# Fitting an antibody to the loops of a chagasin-domain protein

A surface built largely from loops poses a problem of chemical matching: exposed backbone, small polar side chains and scattered charges all give up water when a partner arrives, and each needs something in return. The site on this target, a proteinase inhibitor I42 chagasin domain-containing protein from Erwiniaceae, was such a surface. Nothing was tested at the bench; all structures and effects on binding were model predictions.

Target: MNVIKTGLSLLLMAVIPPSFAAEKTKLPAQATAKVNAQFEVKLPSNPTTGYNWIVRQLPEQVALTGMDYAQSPDCKAGMVGCGGTTTLRFKALKAGTGKLIVQYARPWDALTNEAATINIHVAE

Starting antibody Fv: VH: QVKLVQSGAEVKKPGASVKVSCKASGYTFTSYFSAWVRQAPGQGLEWIGEINNFNGGTNYAQKFQGRATMTADTSTSTVYMELSSLRSEDTAVYYCARDDPLTFGMDVWGQGTTVTVSS VL: DIQMTQSPSSLSASVGDRVTITCQASQDIDGNLNWYQQKPGKAPKLLIYYADTLQSGVPSRFSGSGSGTDYTFTISSLQPEDIATYYCQQDYGYLMTFGGGTKVEIK

Folding the sequences together gives this model.
Amino acid sequence: MNVIKTGLSLLLMAVIPPSFAAEKTKLPAQATAKVNAQFEVKLPSNPTTGYNWIVRQLPEQVALTGMDYAQSPDCKAGMVGCGGTTTLRFKALKAGTGKLIVQYARPWDALTNEAATINIHVAE
Amino acid sequence: QVKLVQSGAEVKKPGASVKVSCKASGYTFTSYFSAWVRQAPGQGLEWIGEINNFNGGTNYAQKFQGRATMTADTSTSTVYMELSSLRSEDTAVYYCARDDPLTFGMDVWGQGTTVTVSS
Amino acid sequence: DIQMTQSPSSLSASVGDRVTITCQASQDIDGNLNWYQQKPGKAPKLLIYYADTLQSGVPSRFSGSGSGTDYTFTISSLQPEDIATYYCQQDYGYLMTFGGGTKVEIK
């Protein structure tokens, strides 16, 4: 079962060489915004396995203003194992290109090198 | 190496129960769901249900609700599927498969367990 | 439940032919469709997920496309080792269902 596919099947690819789900999940490869704009990056998530997105590196071009999880609206009463979407919210601070590094992991586990890079481009 | 190894073939009488095991190795068991799919002779694939290997939550196809019971033993990385009140139409090969809650398919399958219910 | 209607139920083609199999869902599944290959006596093998994404290690002659309710699986140049039954499967509704299968034979 994969709740996230329904609402997020249009996500851009991100290439990560881990053996866990990252290679099979289409993550955005990039995001763009203009200086002073708010923008979002949406990540497919299923916290029922204890996994969540962790921001490992925030590029200097943005501020992280929020991070929230919403369960898929297609999850009906009585179903278990539903996932959804983690939304990262940003404010673009200055022009340039930087790397957002995120990792899908359990917060209580030791972190590994298995992370995704999303290129952030902020235009004037 | 990612692998699912199932228990051996079973022959049962109508009205009995069968419990099939599926041992996982080569991956973090609790990061995945496990699915069960059967195939009657000469027929297509039929999804039975799935279990979240981390928290034990289950979803069953309507047809199997009340007859199928899945459990997961995280200490041995093994999932079980028990089917009760067997009938001749339950004769099938039963497969377990790994299902990633972020992926979109069952990417690793066990070898199958033949269950024969004699009429 | 979401019903999957797969066509044709069987086909026979020559080596090198383009083969096309279709699946229609009883409702919009937003690209949540997988394709499996099953050779006689073996477990199914995932070929394509998310309608059009090739599983690692799957030859590029296999492809998928579609959206909404209508999905297509294509073998661009049929090979002798492609003799198998092919299944579509939806995972949109948390209660997965398979299509009826398409048996592919070589003439």
């Amino acid at each position: 079962m994969n709740v996230i596919k329904t609402g997020l099947s249009l996500l851009l690819m991100a290439v990560i060489p881990p053996s866990f789900a990252a290679e099979k999940t289409k993550l955005p490869a990039q995001a763009t915004a203009k200086v002073n704009a708010q923008f979002e990056v949406k990540l497919p998530s299923n916290p029922t396995t204890g996994y969540n997105w962790i921001v490992r590196q925030l590029p200097e071009q943005v501020a992280l203003t929020g991070m929230d999880y919403a369960q898929s609206p297609d999850c009906k009463a009585g179903m278990v194992g539903c996932g959804g979407t983690t939304t990262l919210r940003f404010k673009a601070l200055k022009a340039g290109t930087g790397k957002l590094i995120v990792q899908y992991a359990r917060p209580w586990d030791a972190l590994t090198n298995e992370a995704a890079t999303i290129n952030i481009h902020v235009a004037e | 190496q990612v692998k699912l190894v199932q228990s051996g073939a079973e022959v049962k009488k109508p009205g009995a129960s069968v419990k099939v095991s599926c041992k996982a190795s080569g991956y973090t068991f609790t990061s995945y769901f496990s699915a069960w799919v059967r195939q009657a002779p000469g027929q297509g694939l039929e999804w039975i249900g799935e279990i979240n290997n981390f928290n034990g939550g289950t979803n069953y196809a309507q047809k199997f609700q009340g007859r199928a019971t899945m459990t997961a033993d995280t200490s041995t990385s093994t999932v079980y599927m028990e089917l009760s009140s067997l009938r001749s139409e339950d004769t099938a090969v039963y497969y377990c498969a790994r299902d990633d809650p972020l992926t979109f398919g069952m990417d690793v399958w066990g070898q199958g367990t033949t269950v024969t219910v004699s009429s | 439940d979401i019903q999957m209607t797969q066509s044709p139920s069987s086909l026979s083609a020559s080596v090198g032919d383009r083969v096309t199999i279709t699946c229609q869902a009883s409702q919009d599944i937003d690209g949540n469709l997988n394709w499996y290959q099953q050779k006689p006596g073996k477990a199914p093998k995932l070929l394509i997920y998310y309608a059009d994404t090739l599983q690692s290690g799957v030859p590029s002659r296999f492809s998928g496309s579609g959206s909404g309710t209508d999905y297509t699986f294509t073998i661009s140049s049929l090979q002798p080792e492609d003799i198998a039954t092919y299944y579509c499967q939806q995972d949109y509704g948390y209660l997965m269902t398979f299509g009826g299968g398409t048996k592919v034979e070589i003439k």

Numbering runs sequentially along each chain. Each design was made from, and compared with, the best so far, called the baseline.

## Heavy N52Y and L102M

The first design changed heavy N to Y at position 52 and L to M at 102. N52 had hydrogen-bonded to the backbone and side chain of target T48, while L102 had rested against target P44, S45 and Y104. The pair was predicted to impair binding severely. No reliable pose emerged, and either mutation could have been responsible.

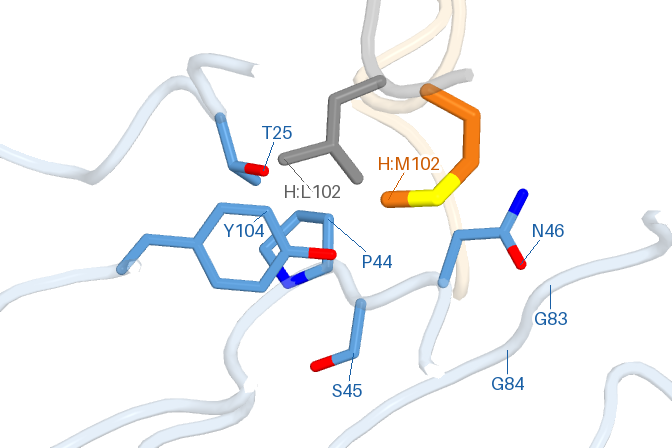
Heavy L102M near target P44, S45 and Y104, with the old side chain gray, the new one orange and target residues blue. Dashes in these pictures mark polar contacts in a single prediction; the text follows the consensus of the predictions, so the two can differ.

## Heavy P101S

Heavy P at position 101, which lay against target N46, became S. The design scored far below the baseline and could not be placed confidently. Proline restricts the backbone, so serine may have loosened CDR-H3.

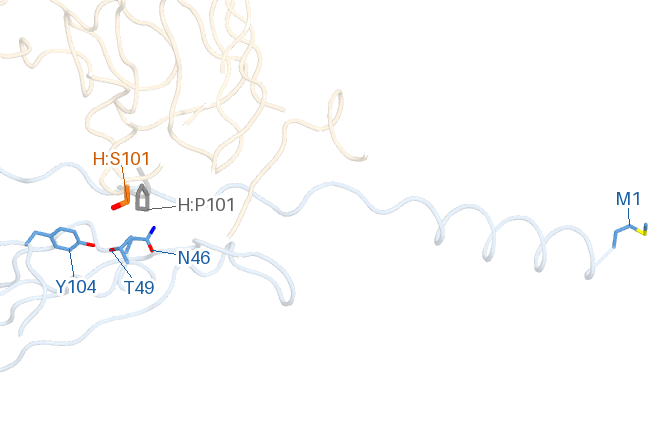
Heavy P101S with target N46, T49 and Y104.

## Heavy F33K and G105Q

Heavy F to K at position 33 accompanied G to Q at 105. F33 had covered target G81; G105 had no steady partner. Predicted binding fell sharply, and the pose became uncertain. A charged chain may substitute poorly for a ring lying on glycine, though neither mutation was tried alone.

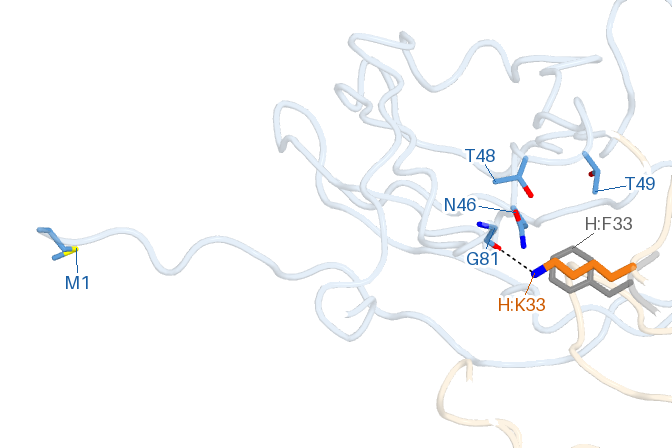
Heavy F33K with target T48, T49 and G81.

## Light D52L

Light D at position 52, which only grazed target K26, became L. This was predicted to impair binding greatly, leaving no dependable pose. So faint a contact hardly explained the loss, although attraction between opposite charges can act at a distance.

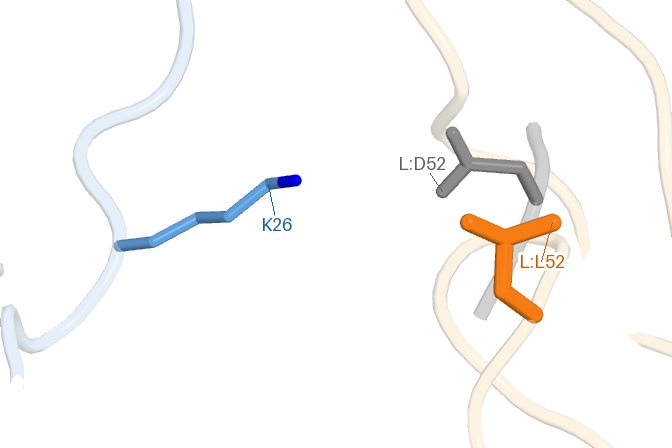
Light D52L with target K26.

## Heavy N52H

Heavy N at position 52, the hydrogen-bond partner of target T48, became H. The design scored far below the baseline, without a trustworthy pose. Histidine can also donate and accept hydrogen bonds, but its ring probably could not match the amide's geometry.

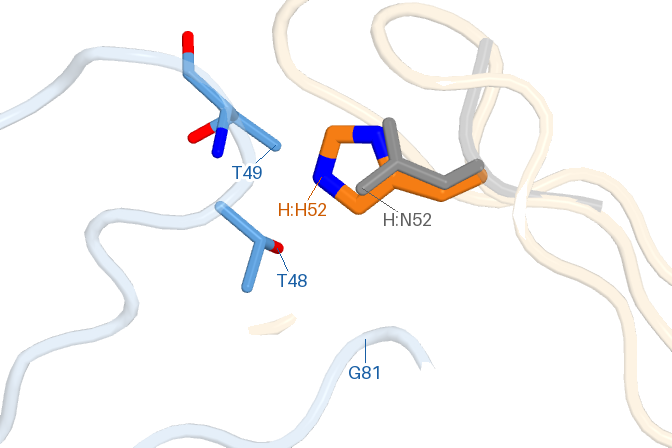
Heavy N52H, laid onto the earlier design's pose, with target T48, T49 and G81.

## Heavy N52F

The same partner of target T48 was changed from N to F at heavy position 52. A large loss of binding was predicted, and the pose was unresolved. Together, the Y, H and F designs suggested that this spot suited a compact amide better than a ring.

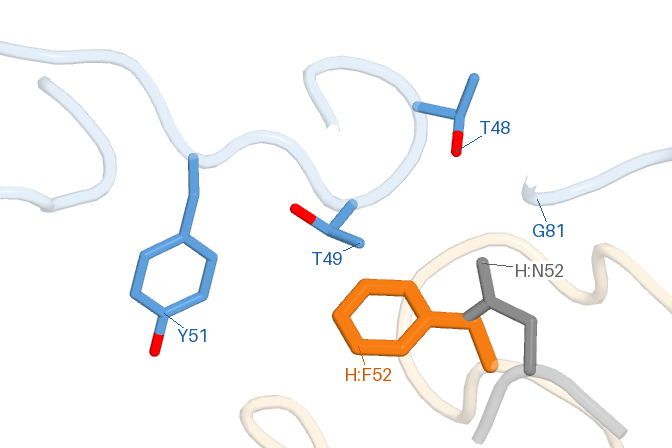
Heavy N52F with target T48, T49, Y51 and G81.

## Heavy Y32N and light Y50N

Y became N at both heavy position 32, which had no lasting target contact, and light position 50, which leaned on target K26. The design scored below the baseline and lacked a convincing pose. Losing aromatic cover for the lysine was one possible cause, inseparable from the heavy mutation.

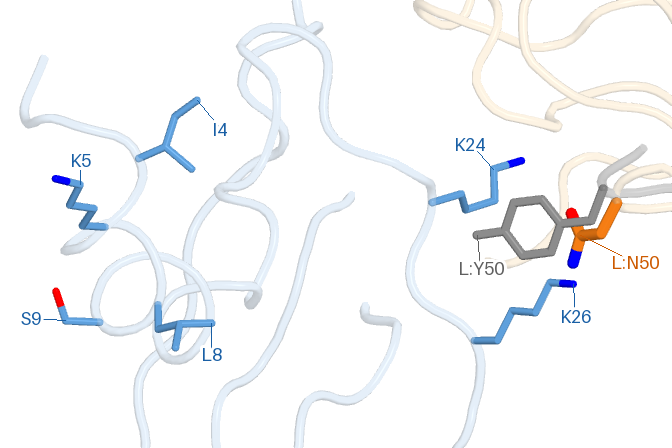
Light Y50N with target K24 and K26.

## Heavy N55H

Heavy N at position 55, which brushed target T48, became H. The mutation was predicted to impair binding substantially, and no firm pose was found. The contacts gave little explanation; the asparagine may have helped shape CDR-H2.

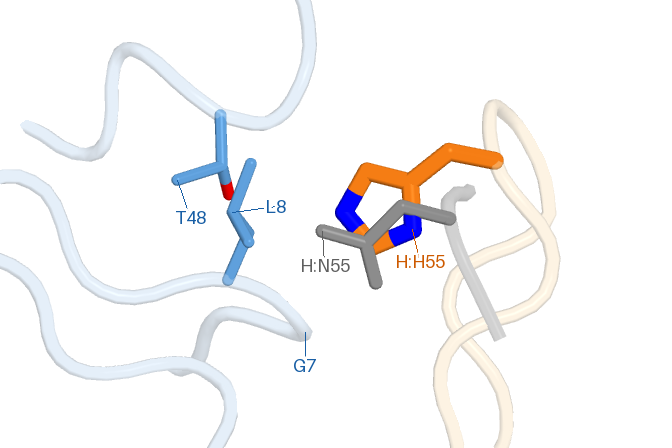
Heavy N55H with target T48.

## Heavy F54Y and G105Y

Heavy F to Y at position 54 came with G to Y at 105. F54 had lain against target T49, G50, R106 and W108, whereas G105 had no regular contact. The pair was predicted to improve binding and became the baseline. Y54 kept that packing except against W108, and Y105 just reached target K24. The retained ring probably preserved the fit, but the gain could not be assigned to either mutation.

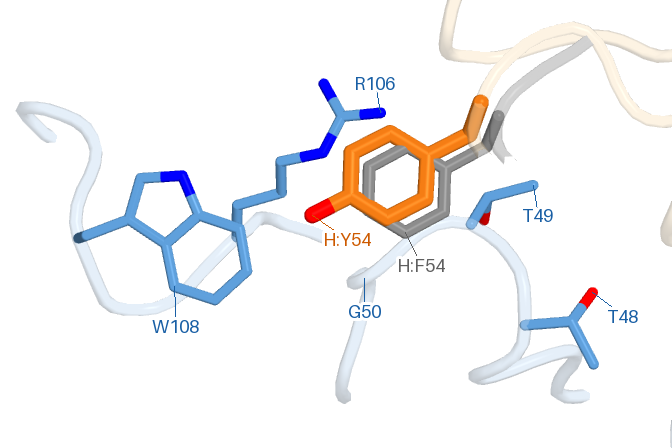
Heavy F54Y with target T49, G50, R106 and W108.

## Heavy T28I and L102V

Heavy T to I at position 28 was combined with L to V at 102. T28 had skimmed target R106, and L102 had packed against target T25, S45, N46 and Y104. The design scored below the baseline. I28 only grazed target Y51 and R106, while V102 met T25, P44 and S45 but lost N46 and Y104. Heavy S31 also lost its hydrogen bond to Y51. Valine may have been too short, though its effect was not isolated.

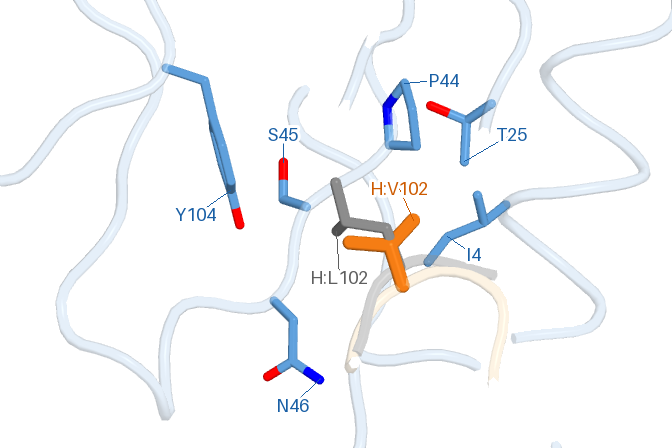
Heavy L102V with target T25, P44, S45, N46 and Y104.

## Heavy G57P

Heavy G at position 57, in faint contact with target V80, became P. This was predicted to impair binding. Proline packed against V80, but the pose shifted, suggesting that the added contact did not repay the constraint on the backbone.

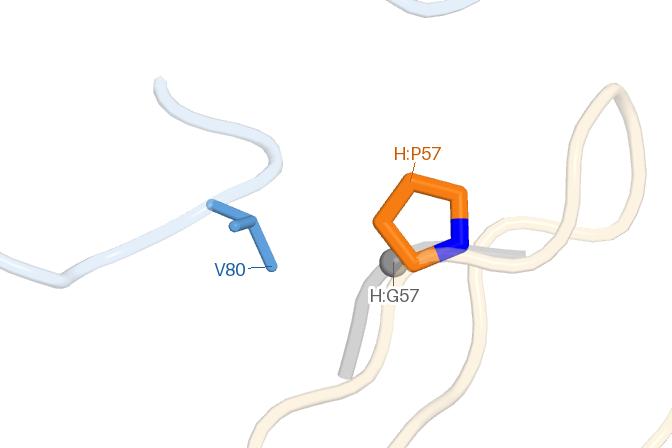
Heavy G57P with target V80.

## Light D91K

Light D at position 91, with no steady target partner, became K. The charge reversal scored above the baseline and was carried forward. K91 found no steady partner either; the pose shifted, and light Y94 lost its packing on target M79. These contacts did not explain the gain.

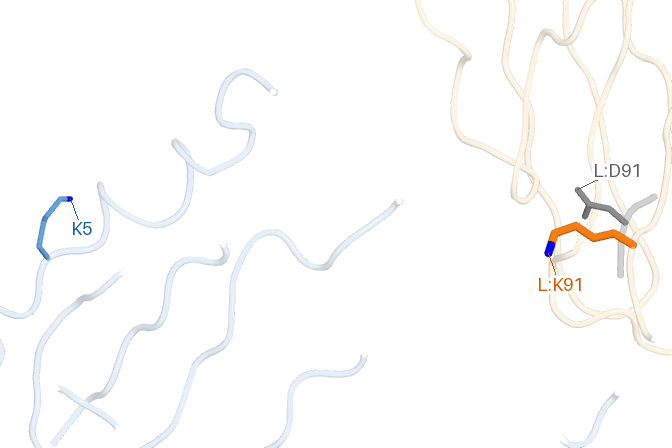
Light D91K with target K5.

## Heavy Y32L and N59R

Heavy Y to L at position 32 accompanied N to R at 59. In this baseline Y32 touched target F20, and N59 hydrogen-bonded to the backbone of target V80. The design scored far below the baseline. L32 still met F20, but R59 merely brushed V80 and G81. Heavy L102 traded target T25 for A21, and light Y94 regained M79, while heavy P101 left T49 and heavy S31 lost its bond to Y51. The missing hydrogen bonds plausibly contributed, but neither mutation could be blamed alone.

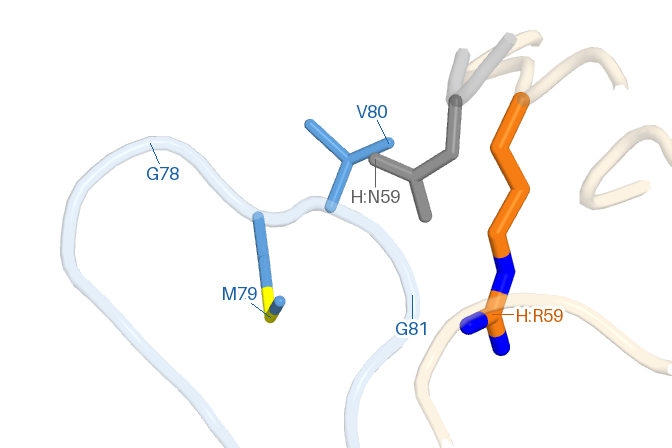
Heavy N59R with target M79, V80 and G81.

## Heavy Y54G

Heavy Y at position 54, then resting on target T49 and R106, became G. The mutation was predicted to impair binding drastically, and no credible pose remained. Removing the ring probably left that patch uncovered.

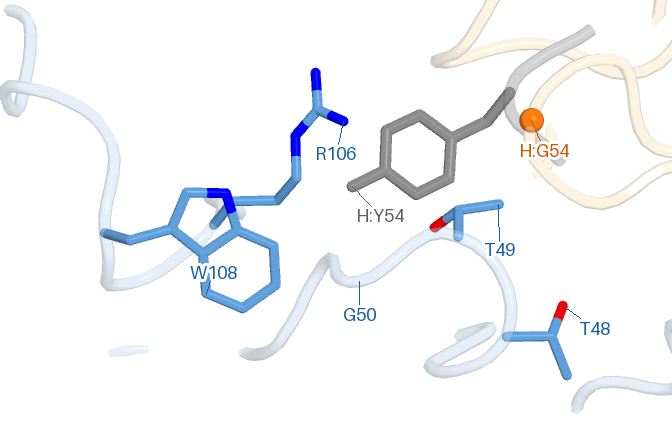
Heavy Y54G with target T49, G50 and R106.

## Heavy Y54R and light Y92L

Heavy Y to R at position 54 was paired with light Y to L at 92. Y54 had covered target T49 and R106; Y92 had packed against and hydrogen-bonded to target D74. The design scored far below the baseline, with its pose undetermined. Arginine might have repelled R106, and leucine could not hydrogen-bond to D74; either could have mattered.

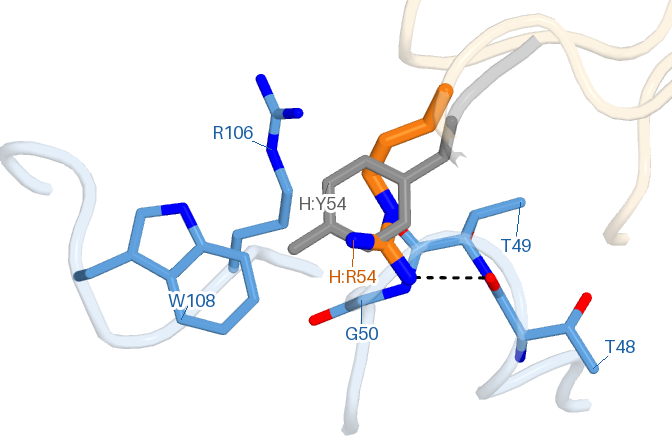
Heavy Y54R with target T49, R106 and W108.

## Light Y92K

Light Y at position 92, the hydrogen-bond partner of target D74, became K. The mutation was predicted to improve binding and joined the baseline. K92 still packed against D74 and formed a salt bridge with it, so complementary charge was the likely benefit.

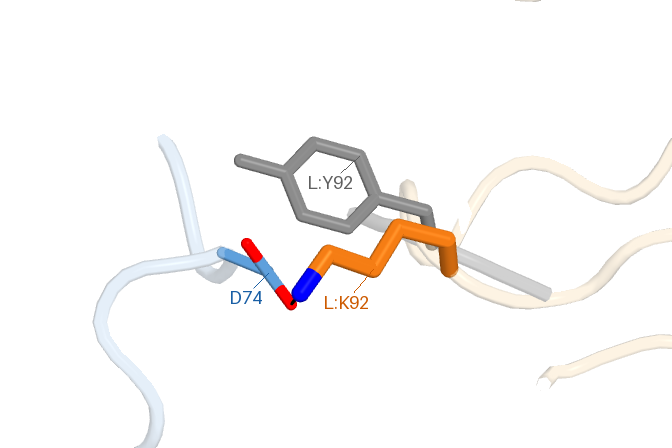
Light Y92K with target D74.

## Heavy T58I and M106I

Heavy T to I at position 58 came with M to I at 106. T58 had grazed target V80, and M106 had no consistent target contact. The design scored above the baseline, and both mutations were kept. Neither isoleucine added a contact, and heavy Y32 lost its packing on target F20, leaving the gain unexplained.

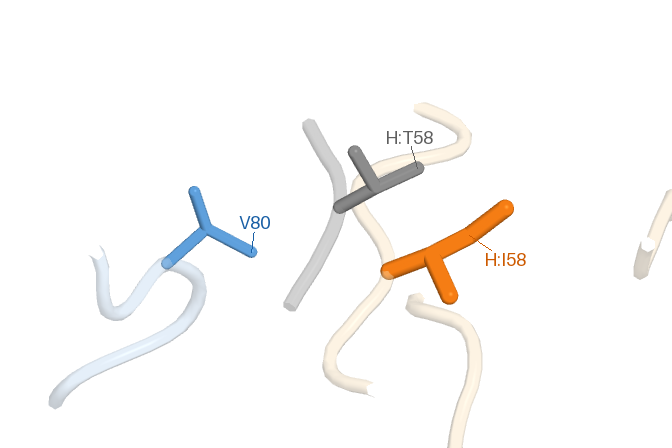
Heavy T58I with target V80.

## What the target asked of a binder

The best design carried heavy F54Y, T58I, G105Y and M106I, with light D91K and Y92K. It scored far above the start, although its predicted interface was only moderately confident.

Final sequence: VH: QVKLVQSGAEVKKPGASVKVSCKASGYTFTSYFSAWVRQAPGQGLEWIGEINNYNGGINYAQKFQGRATMTADTSTSTVYMELSSLRSEDTAVYYCARDDPLTFYIDVWGQGTTVTVSS VL: DIQMTQSPSSLSASVGDRVTITCQASQDIDGNLNWYQQKPGKAPKLLIYYADTLQSGVPSRFSGSGSGTDYTFTISSLQPEDIATYYCQQKKGYLMTFGGGTKVEIK

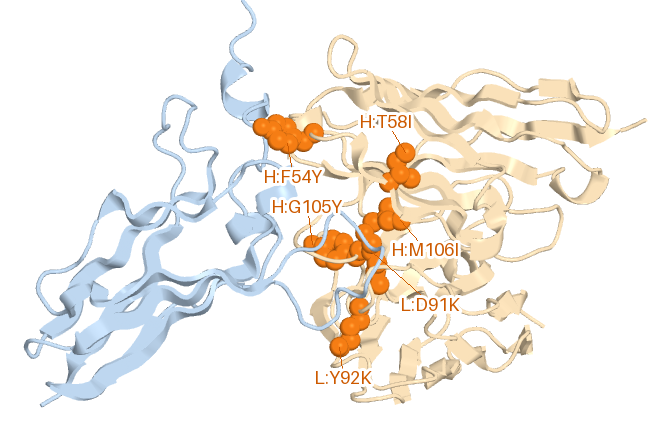
The final complex, with the target pale blue, the binder pale orange and side chains that differ from the start as orange spheres.

The predictions favored compact polar groups facing the target's backbone and hydroxyls: heavy N52 at target T48 and heavy N59 at V80, supported by heavy T30 at R106 and heavy S31 at Y51. They favored an aromatic ring at heavy 54, over target T49, G50 and R106, and proline at heavy 101, against N46. Heavy F33 on target G81 and heavy L102 on T25, S45, N46 and Y104 supplied further packing, though neither was varied alone.

Charged target residues were best met with complementary partners. Light K92 paired with target D74 and heavy D107 with K24, while light Y50 and T53 held K26, with light D52 nearby. Light Y94 and L95 lay along the target loop bearing C75, M79 and C82.

The predictions argued against rings at heavy 52, histidine at heavy 55, proline at heavy 57, serine at heavy 101, leucine at light 52 and stripping the side chain from heavy 54. Even residues that scarcely touched the target could change predicted binding considerably.